# Fitting a helical minibinder to an ArnR1-like winged helix domain

A glycine, exposed in a loop just past the end of a helix, was the most distinctive residue of the site: with no side chain, it left its backbone open to approach. Around it lay charged and nonpolar groups on neighbouring helices and strands. The target was an ArnR1-like winged helix-turn-helix domain-containing protein from Vulcanisaeta, and the binder was a helical miniprotein of 87 residues.

Target sequence: MYRKKPRTRVEIYADILLSLDKMGSCDKLSRLAMMVGVPYDRLIRYLNELKNLGLIRWEPYSGVYLTRKGLETLINAQSNRDNLVLILTEISQSVKTVT

Starting binder: MKKKTRRKLIENLKKALEVLEAGENPDLEEVAMHLGMAIQALSDDGLDDSDPDAREIRRLYKQAILNAENKPKARAYIKKALKIAQQ

Modelled complex:
Amino acid sequence: MYRKKPRTRVEIYADILLSLDKMGSCDKLSRLAMMVGVPYDRLIRYLNELKNLGLIRWEPYSGVYLTRKGLETLINAQSNRDNLVLILTEISQSVKTVT
Amino acid sequence: MKKKTRRKLIENLKKALEVLEAGENPDLEEVAMHLGMAIQALSDDGLDDSDPDAREIRRLYKQAILNAENKPKARAYIKKALKIAQQ
Repeated sequence: MYRKKPRTRVEIYADILLSLDKMGSCDKLSRLAMMVGVPYDRLIRYLNELKNLGLIRWEPYSGVYLTRKGLETLINAQSNRDNLVLILTEISQSVKTVT
Repeated sequence: MKKKTRRKLIENLKKALEVLEAGENPDLEEVAMHLGMAIQALSDDGLDDSDPDAREIRRLYKQAILNAENKPKARAYIKKALKIAQQ
């Protein structure tokens, strides 16, 4: 295997949520960017998208943590990355169809 | 577990319990925030699921959040986690 395919946006969402599940919360976004393997600027975009989906809460002074909906989503996926990607795909498509 | 980690864990579990008990309509997202900060203390110490106490505290954390609207259950889960932290 010479080169891995880039992750999809939903796969990156899953990796962020799984990282927060392990961490509990994160007050250092540079650490979260490193753990997820994305540039800091890209992490900021993904966090805003996850906040808009209601899966995380992001306060300027208190950091990033999972909402109850975010944790329920992880539990429904059994904290399994593939299950989480499937569930997040459905959630992301539902929001996309609302104009 | 490091002494600093135990202190932060206990502090945040107690704060979560205080918020949960703070009246008729506690701020359940604030409860979740303090519980998340408690788990962050474990993670900063490198305590993962191979540590039986950390694993059980994480299980209790998730149960407390899932049952946050059932105050007696959420209280019981947080108190169990606190008991482990204080042993």

The binder met the target through its second and third helices and an adjoining loop. Every mutation was made in the binder, and each variant was built from, and compared with, the best design so far. All structures and effects described here were predicted by computation and assessed at the interface, not measured.

## I39L + Q40R + R58H + Y61F

Binder I39 rested on the target glycine, G24, while Q40 hydrogen-bonded to target M23, S25 and D27. R58 and Y61 only grazed the target. The combined substitution was predicted to reduce affinity. R40 formed a salt bridge with target D27, but the glutamine's hydrogen bonds disappeared and L39 drew back from target G24. These losses may have outweighed the new ion pair.

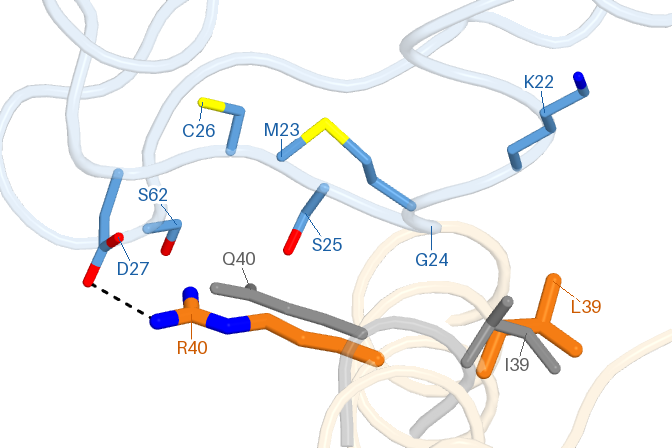
Q40R and I39L near target M23, G24, S25 and D27, with old side chains gray, new ones orange and target residues blue. Here and below, any dashes link polar atoms that lie close in one sampled model; the text follows the consensus of the predictions, so the two can differ.

## L13I + G36H + M37L

Binder L13, in the first helix, had no lasting target contact, and G36 and M37 merely brushed the loop around target S25. What these mutations produced was much tighter predicted binding, and all were carried forward. H36 hydrogen-bonded to the backbone of target G24 and L66 and packed against target Y65 and L66. An imidazole can both fill space and satisfy backbone polar groups, making it the likeliest contributor, although it was not tested alone.

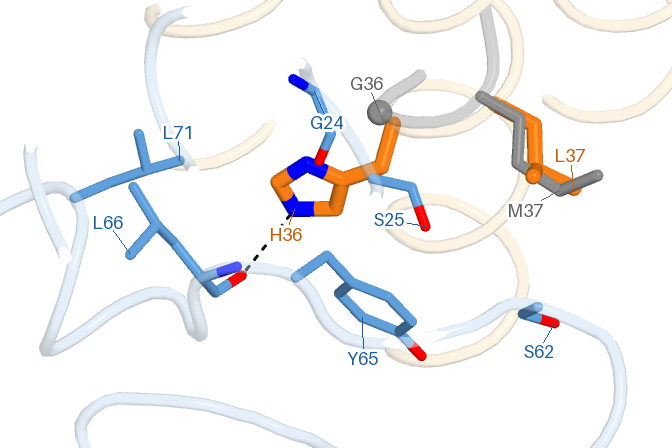
G36H and M37L beside target G24, S25, S62, Y65 and L66.

## I39L + S43H + R58K + Y61L

Binder I39 lay on target G24, and S43 hydrogen-bonded to the backbone of target K22 and M23. R58 grazed target K22, while Y61 had no steady partner. The model suggested that this set left affinity about where it was, and it was not kept. H43 retained the bond to target K22 and packed on that residue and M23, perhaps offsetting the looser contact of L39.

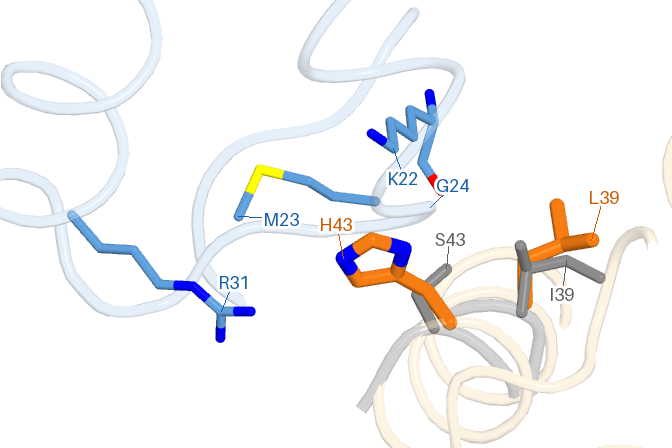
S43H and I39L near target K22, M23 and G24.

## E29Y + Q40L + E69L

Binder E29 and E69 formed salt bridges with target R57 and R68, respectively, and Q40 hydrogen-bonded to target D27. Our model suggested that replacing them severely hindered recognition. No reliable binding arrangement emerged. Removing the polar partners of several charged target residues at once was a plausible cause.

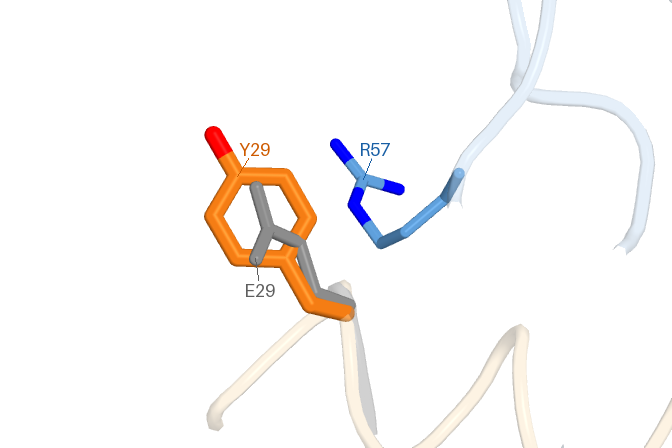
E29Y beside target R57, with the variant laid onto the earlier design's pose.

## Q40E

Binder Q40 packed on target S25 and hydrogen-bonded to target D27. With glutamate in its place, predicted binding suffered. E40 kept the packing but set its carboxylate close to that of target D27. Since the side chain's shape hardly changed, charge repulsion was the probable explanation.

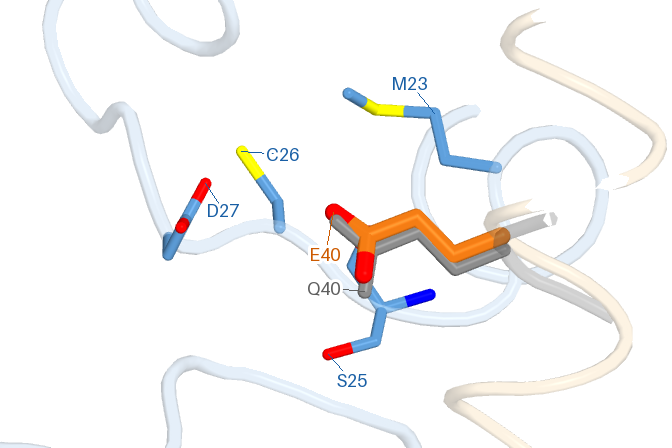
Q40E beside target S25 and D27.

## E29Q

Binder E29 lay against target R57 in a salt bridge. The E29Q substitution was predicted to be roughly neutral with respect to affinity and was not adopted. Q29 still packed on the arginine and hydrogen-bonded to it, suggesting that a neutral acceptor could stand in for the charge.

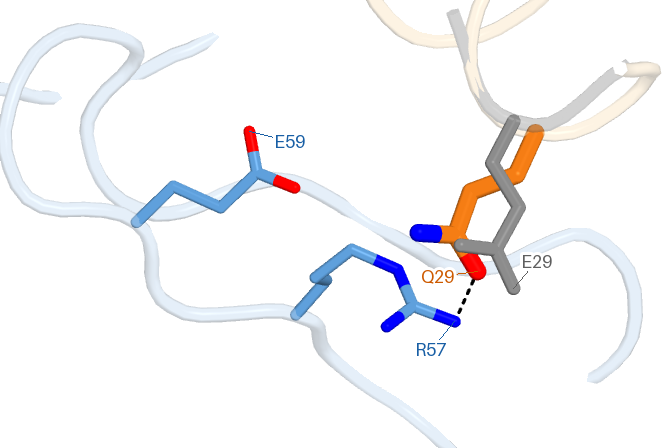
E29Q near target R57 and E59.

## H36W + Q40L + R58W

Binder H36 bonded to the backbone of target G24 and L66, Q40 bonded to target D27, and R58 skimmed target K22. These mutations produced much weaker predicted binding. The binder shifted, W36 packed on target S25, S62 and Y65 without the histidine's hydrogen bonds, and binder D44 came close to the like-charged target D27. W58 found packing on target D21 and G24, but added bulk apparently could not replace the polar contacts.

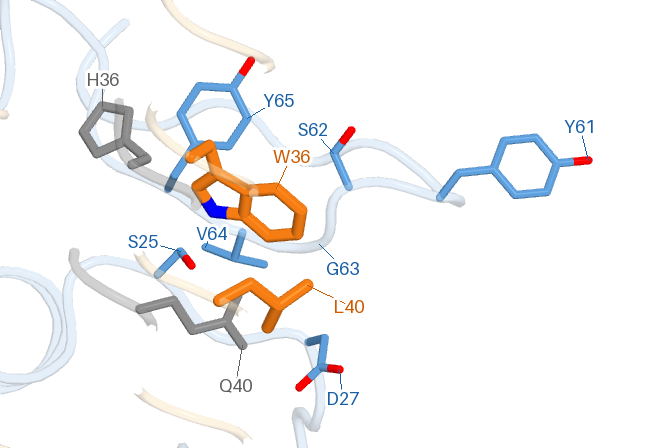
H36W and Q40L near target S25, D27, S62 and Y65.

## D27N + L42I + S43G + L47D

Of these binder residues, only S43 engaged the target, at K22 and M23. The model suggested that the mutations left affinity far lower than before. None of the new residues made steady contact. The serine's bonds were lost, but the size of the drop may also have reflected strain in the binder, since glycine tends to destabilize helices and L47D replaced a nonpolar group with a charge.

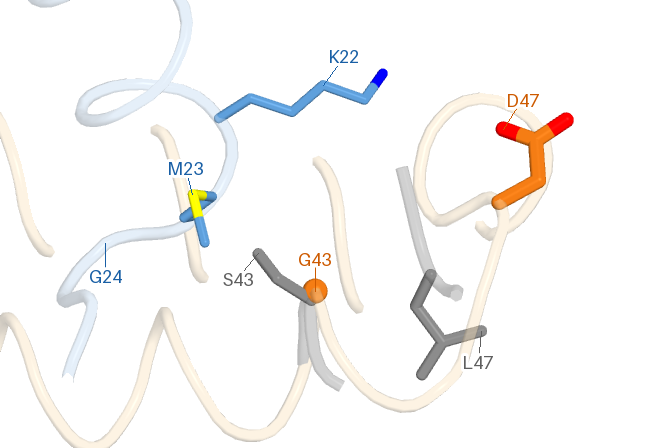
S43G and L47D, with target K22, M23 and G24.

## E29K + I65W + L66F

Binder E29 paired with target R57, while I65 and L66 packed along the target helix bearing R68, L71, E72 and I75. Our model suggested that these changes greatly hindered recognition, and it found no dependable pose. Lysine would have faced a positive arginine, and the aromatic rings may have crowded the helix, but the effects could not be separated.

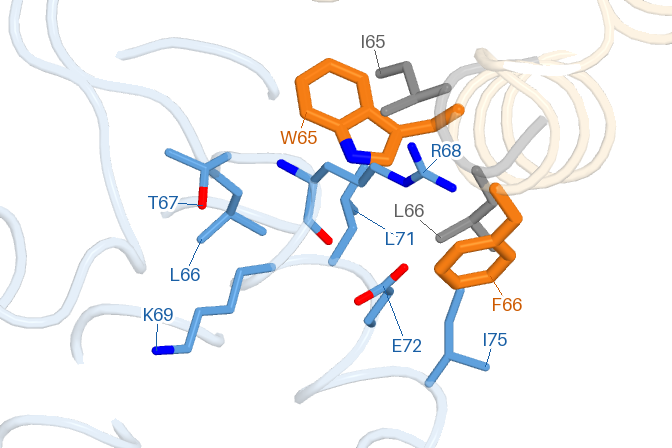
I65W and L66F near target R68, L71, E72 and I75, with the variant laid onto the earlier design's pose.

## Q40K

Binder Q40 still touched target S25 and hydrogen-bonded to target D27. With lysine there, predicted binding improved, and the mutation was carried forward. K40 packed on both residues and formed a salt bridge with the aspartate. Together with Q40E, this pointed to a preference for positive over negative charge. Arginine had made the same bridge in a poorer variant, but in an earlier background and alongside other mutations.

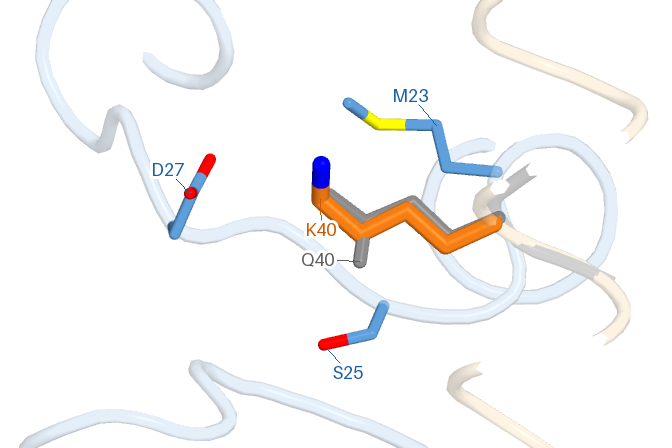
Q40K beside target M23, S25 and D27.

## L37F

Binder L37 packed on target S62. The L37F substitution was predicted to reduce affinity. F37 touched target S25 as well as S62, so lost contact did not explain the result. Possibly the ring fitted poorly between small polar residues.

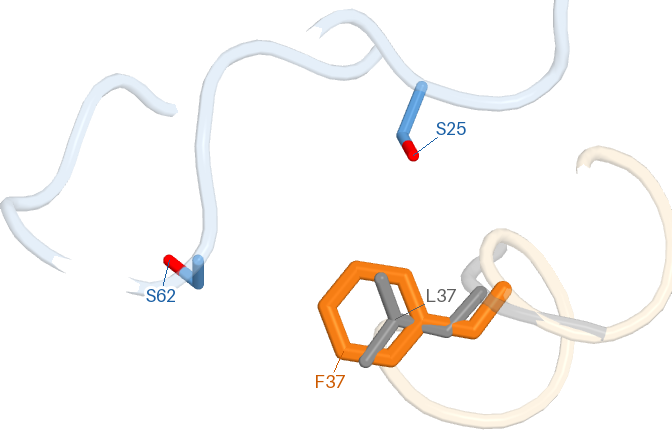
L37F beside target S25 and S62.

## I39F + K62E + L66W + E69Q

Binder I39 lay on target G24, and L66 on target L71, E72 and I75. K62 and E69 formed salt bridges with target D21 and R68, respectively. What the mutations produced was far weaker predicted binding, with no trustworthy placement of the binder. Reversing the charge opposite target D21, neutralizing the one opposite target R68 and enlarging the packing residues could each have contributed.

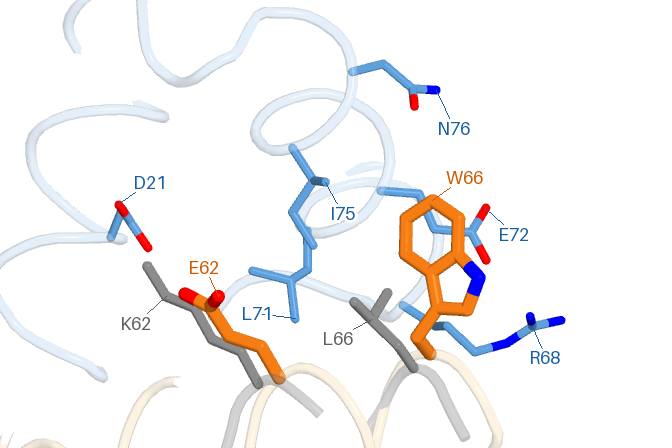
L66W and K62E, with target D21, L71, E72 and I75.

## K14R + A38G + N67Y

Binder K14, A38 and N67, one in each helix, all lacked steady target contacts. The model suggested that mutating them left affinity lower than before. Their replacements also stayed clear of the target, and binder I65 even gained a backbone hydrogen bond to target R68. The contacts offered no explanation for the decline.

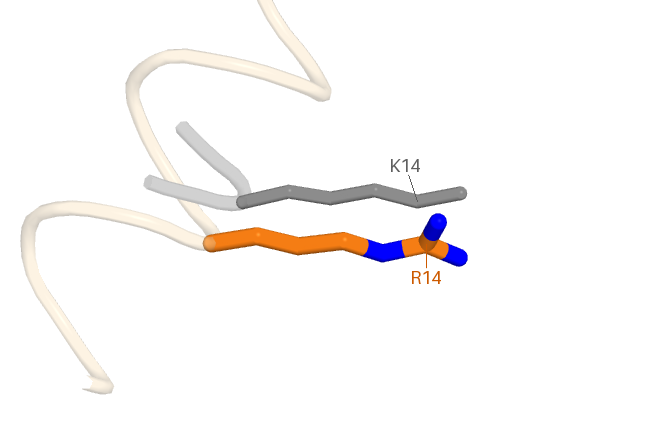
K14R, with no target residue close enough to be drawn.

## E29S + M33F + K40A + S43Y

Binder E29 and K40 formed salt bridges with target R57 and D27, respectively. M33 packed on target S62 and Y65, and S43 bonded to the backbone of target K22 and M23. Our model suggested that this combination hindered recognition. F33 and Y43 preserved the packing, but S29 and A40 scarcely reached the target. The loss of polar pairing probably contributed.

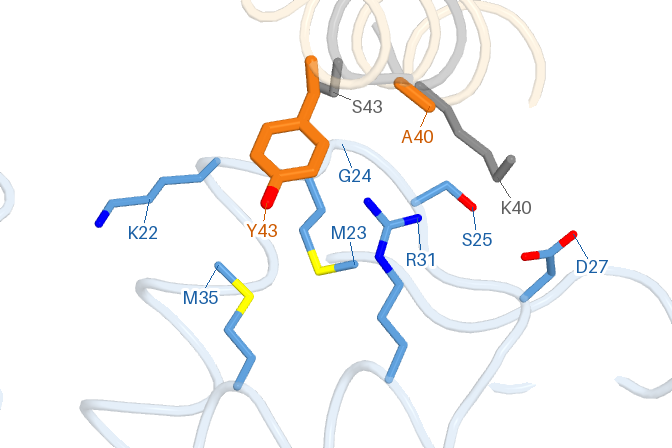
S43Y and K40A near target K22, M23, S25 and D27.

## E29K + K40R + L66T + E69M

Binder E29, K40 and E69 were paired with target R57, D27 and R68, respectively, and L66 covered target L71, E72 and I75. Predicted binding suffered heavily with these mutations, and no credible pose was obtained. K40R conserved its charge, so suspicion fell more on stripping both arginines of their acidic partners and shortening the leucine.

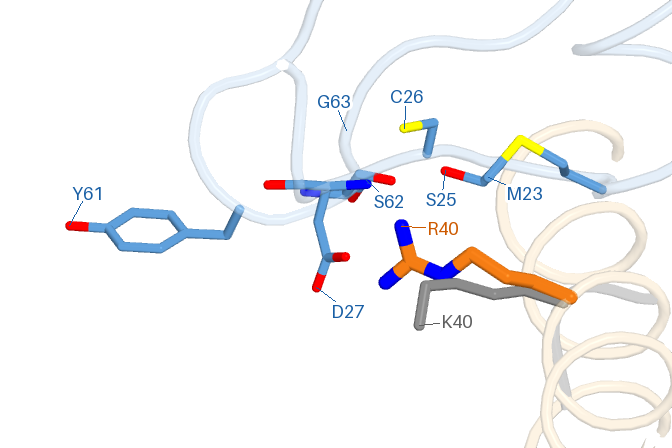
K40R near target S25 and D27, with the variant laid onto the earlier design's pose.

## E29D + A38G + S43A + Y61L

Binder E29 paired with target R57, and S43 bonded to target K22 and M23. A38 and Y61 had no steady partners. The combined substitution was predicted to enhance affinity and was carried forward.

The binder settled into a shifted position. D29 kept the salt bridge, packed on target T67 and hydrogen-bonded to the backbone of target R68, while binder D27 also paired with target R57. H36 exchanged its bond to target G24 for bonding to target D21. A43 made no steady contact, so the serine's bonds were dispensable here. The shorter acid may have favored the new seating, though no variant isolated it.

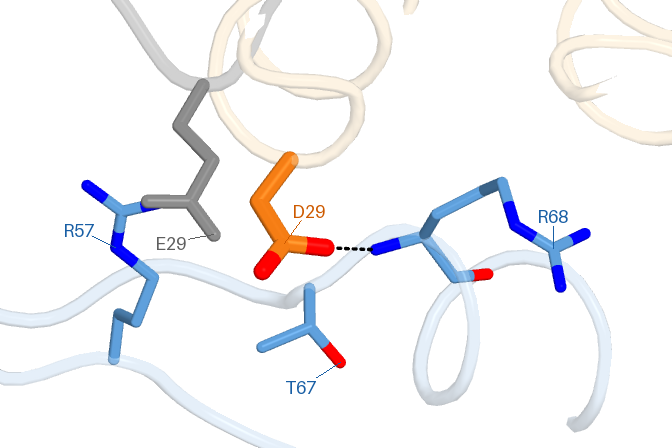
E29D beside target R57, T67 and R68.

## L28Y

Binder L28 only grazed target R68. The tyrosine produced essentially unaltered predicted binding and was not kept. Y28 remained just as peripheral. Binder I65 gained a backbone hydrogen bond to target R68 while E69 lost its salt bridge there, changes that may have cancelled out.

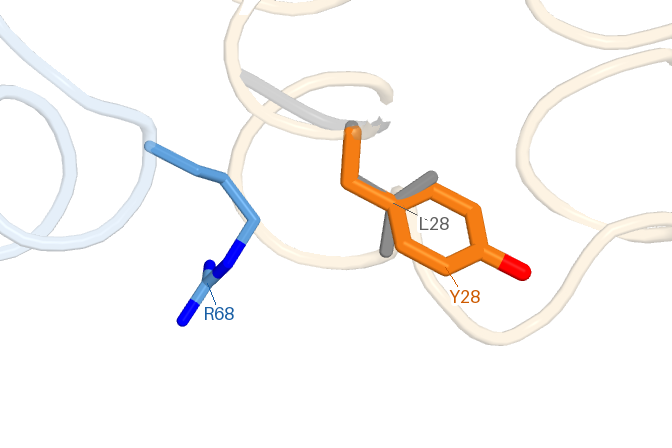
L28Y near target R68.

## H36L + K62I + L66S

Binder H36 hydrogen-bonded to target D21 and packed on target G24 and L71. K62 and L66 both lay on target I75, with L66 also touching target E72. The model suggested that these mutations left affinity far lower than before. The binder took a different pose, with L36 on target L71, E72 and I75, and I62 and S66 out of steady contact. Losing a polar anchor together with the third helix's packing probably undid the earlier fit.

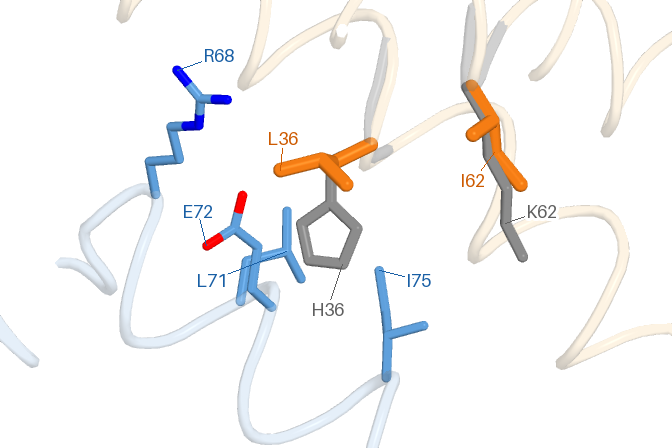
H36L and K62I with target R68, L71, E72 and I75, the old binder laid onto the new pose.

## The resulting design

The best design overall carried L13I + E29D + G36H + M37L + A38G + Q40K + S43A + Y61L. Its interface was modelled with confidence, and its predicted binding was far better than that of the starting design.

Final binder: MKKKTRRKLIENIKKALEVLEAGENPDLDEVAMHLHLGIKALADDGLDDSDPDAREIRRLLKQAILNAENKPKARAYIKKALKIAQQ

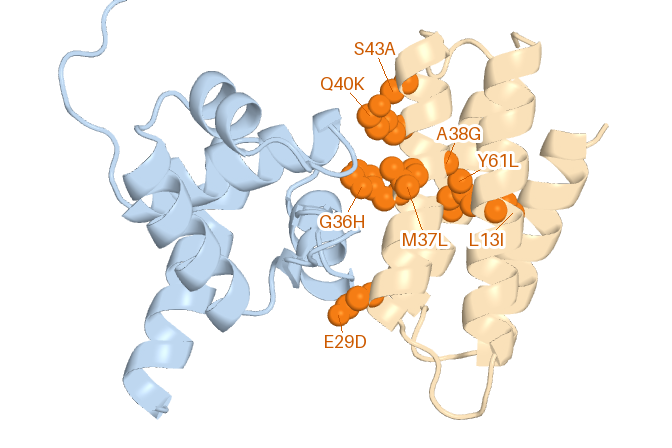
The whole final complex, with the target pale blue, the binder pale orange and side chains that differ from the start as orange spheres.

## What the target asked of a binder

The predictions favored histidine at binder position 36, able to pack near target G24 and hydrogen-bond to target D21 or nearby backbone. They also favored polar partners for the target's arginines: D27 and D29 for target R57, and E69 for target R68. Glutamine sufficed at position 29 in the earlier pose. Lysine was preferred at position 40, although in the final pose it packed on target M23 and G24 and no longer bridged to target D27.

The remaining contacts came largely from aliphatic packing. Binder I65, L66 and K62 covered the target helix around L71 and I75, while M33 lay on target Y65, L37 on target G24, and A32 and A68 on target R68.

The clearest things to avoid, each tested alone, were glutamate at position 40 and phenylalanine at 37. The predictions also disfavored variants that replaced H36, put lysine at 29, removed the acid at 69, or placed aromatic or small polar residues at 66. Those changes always came in groups, so their individual costs remained uncertain.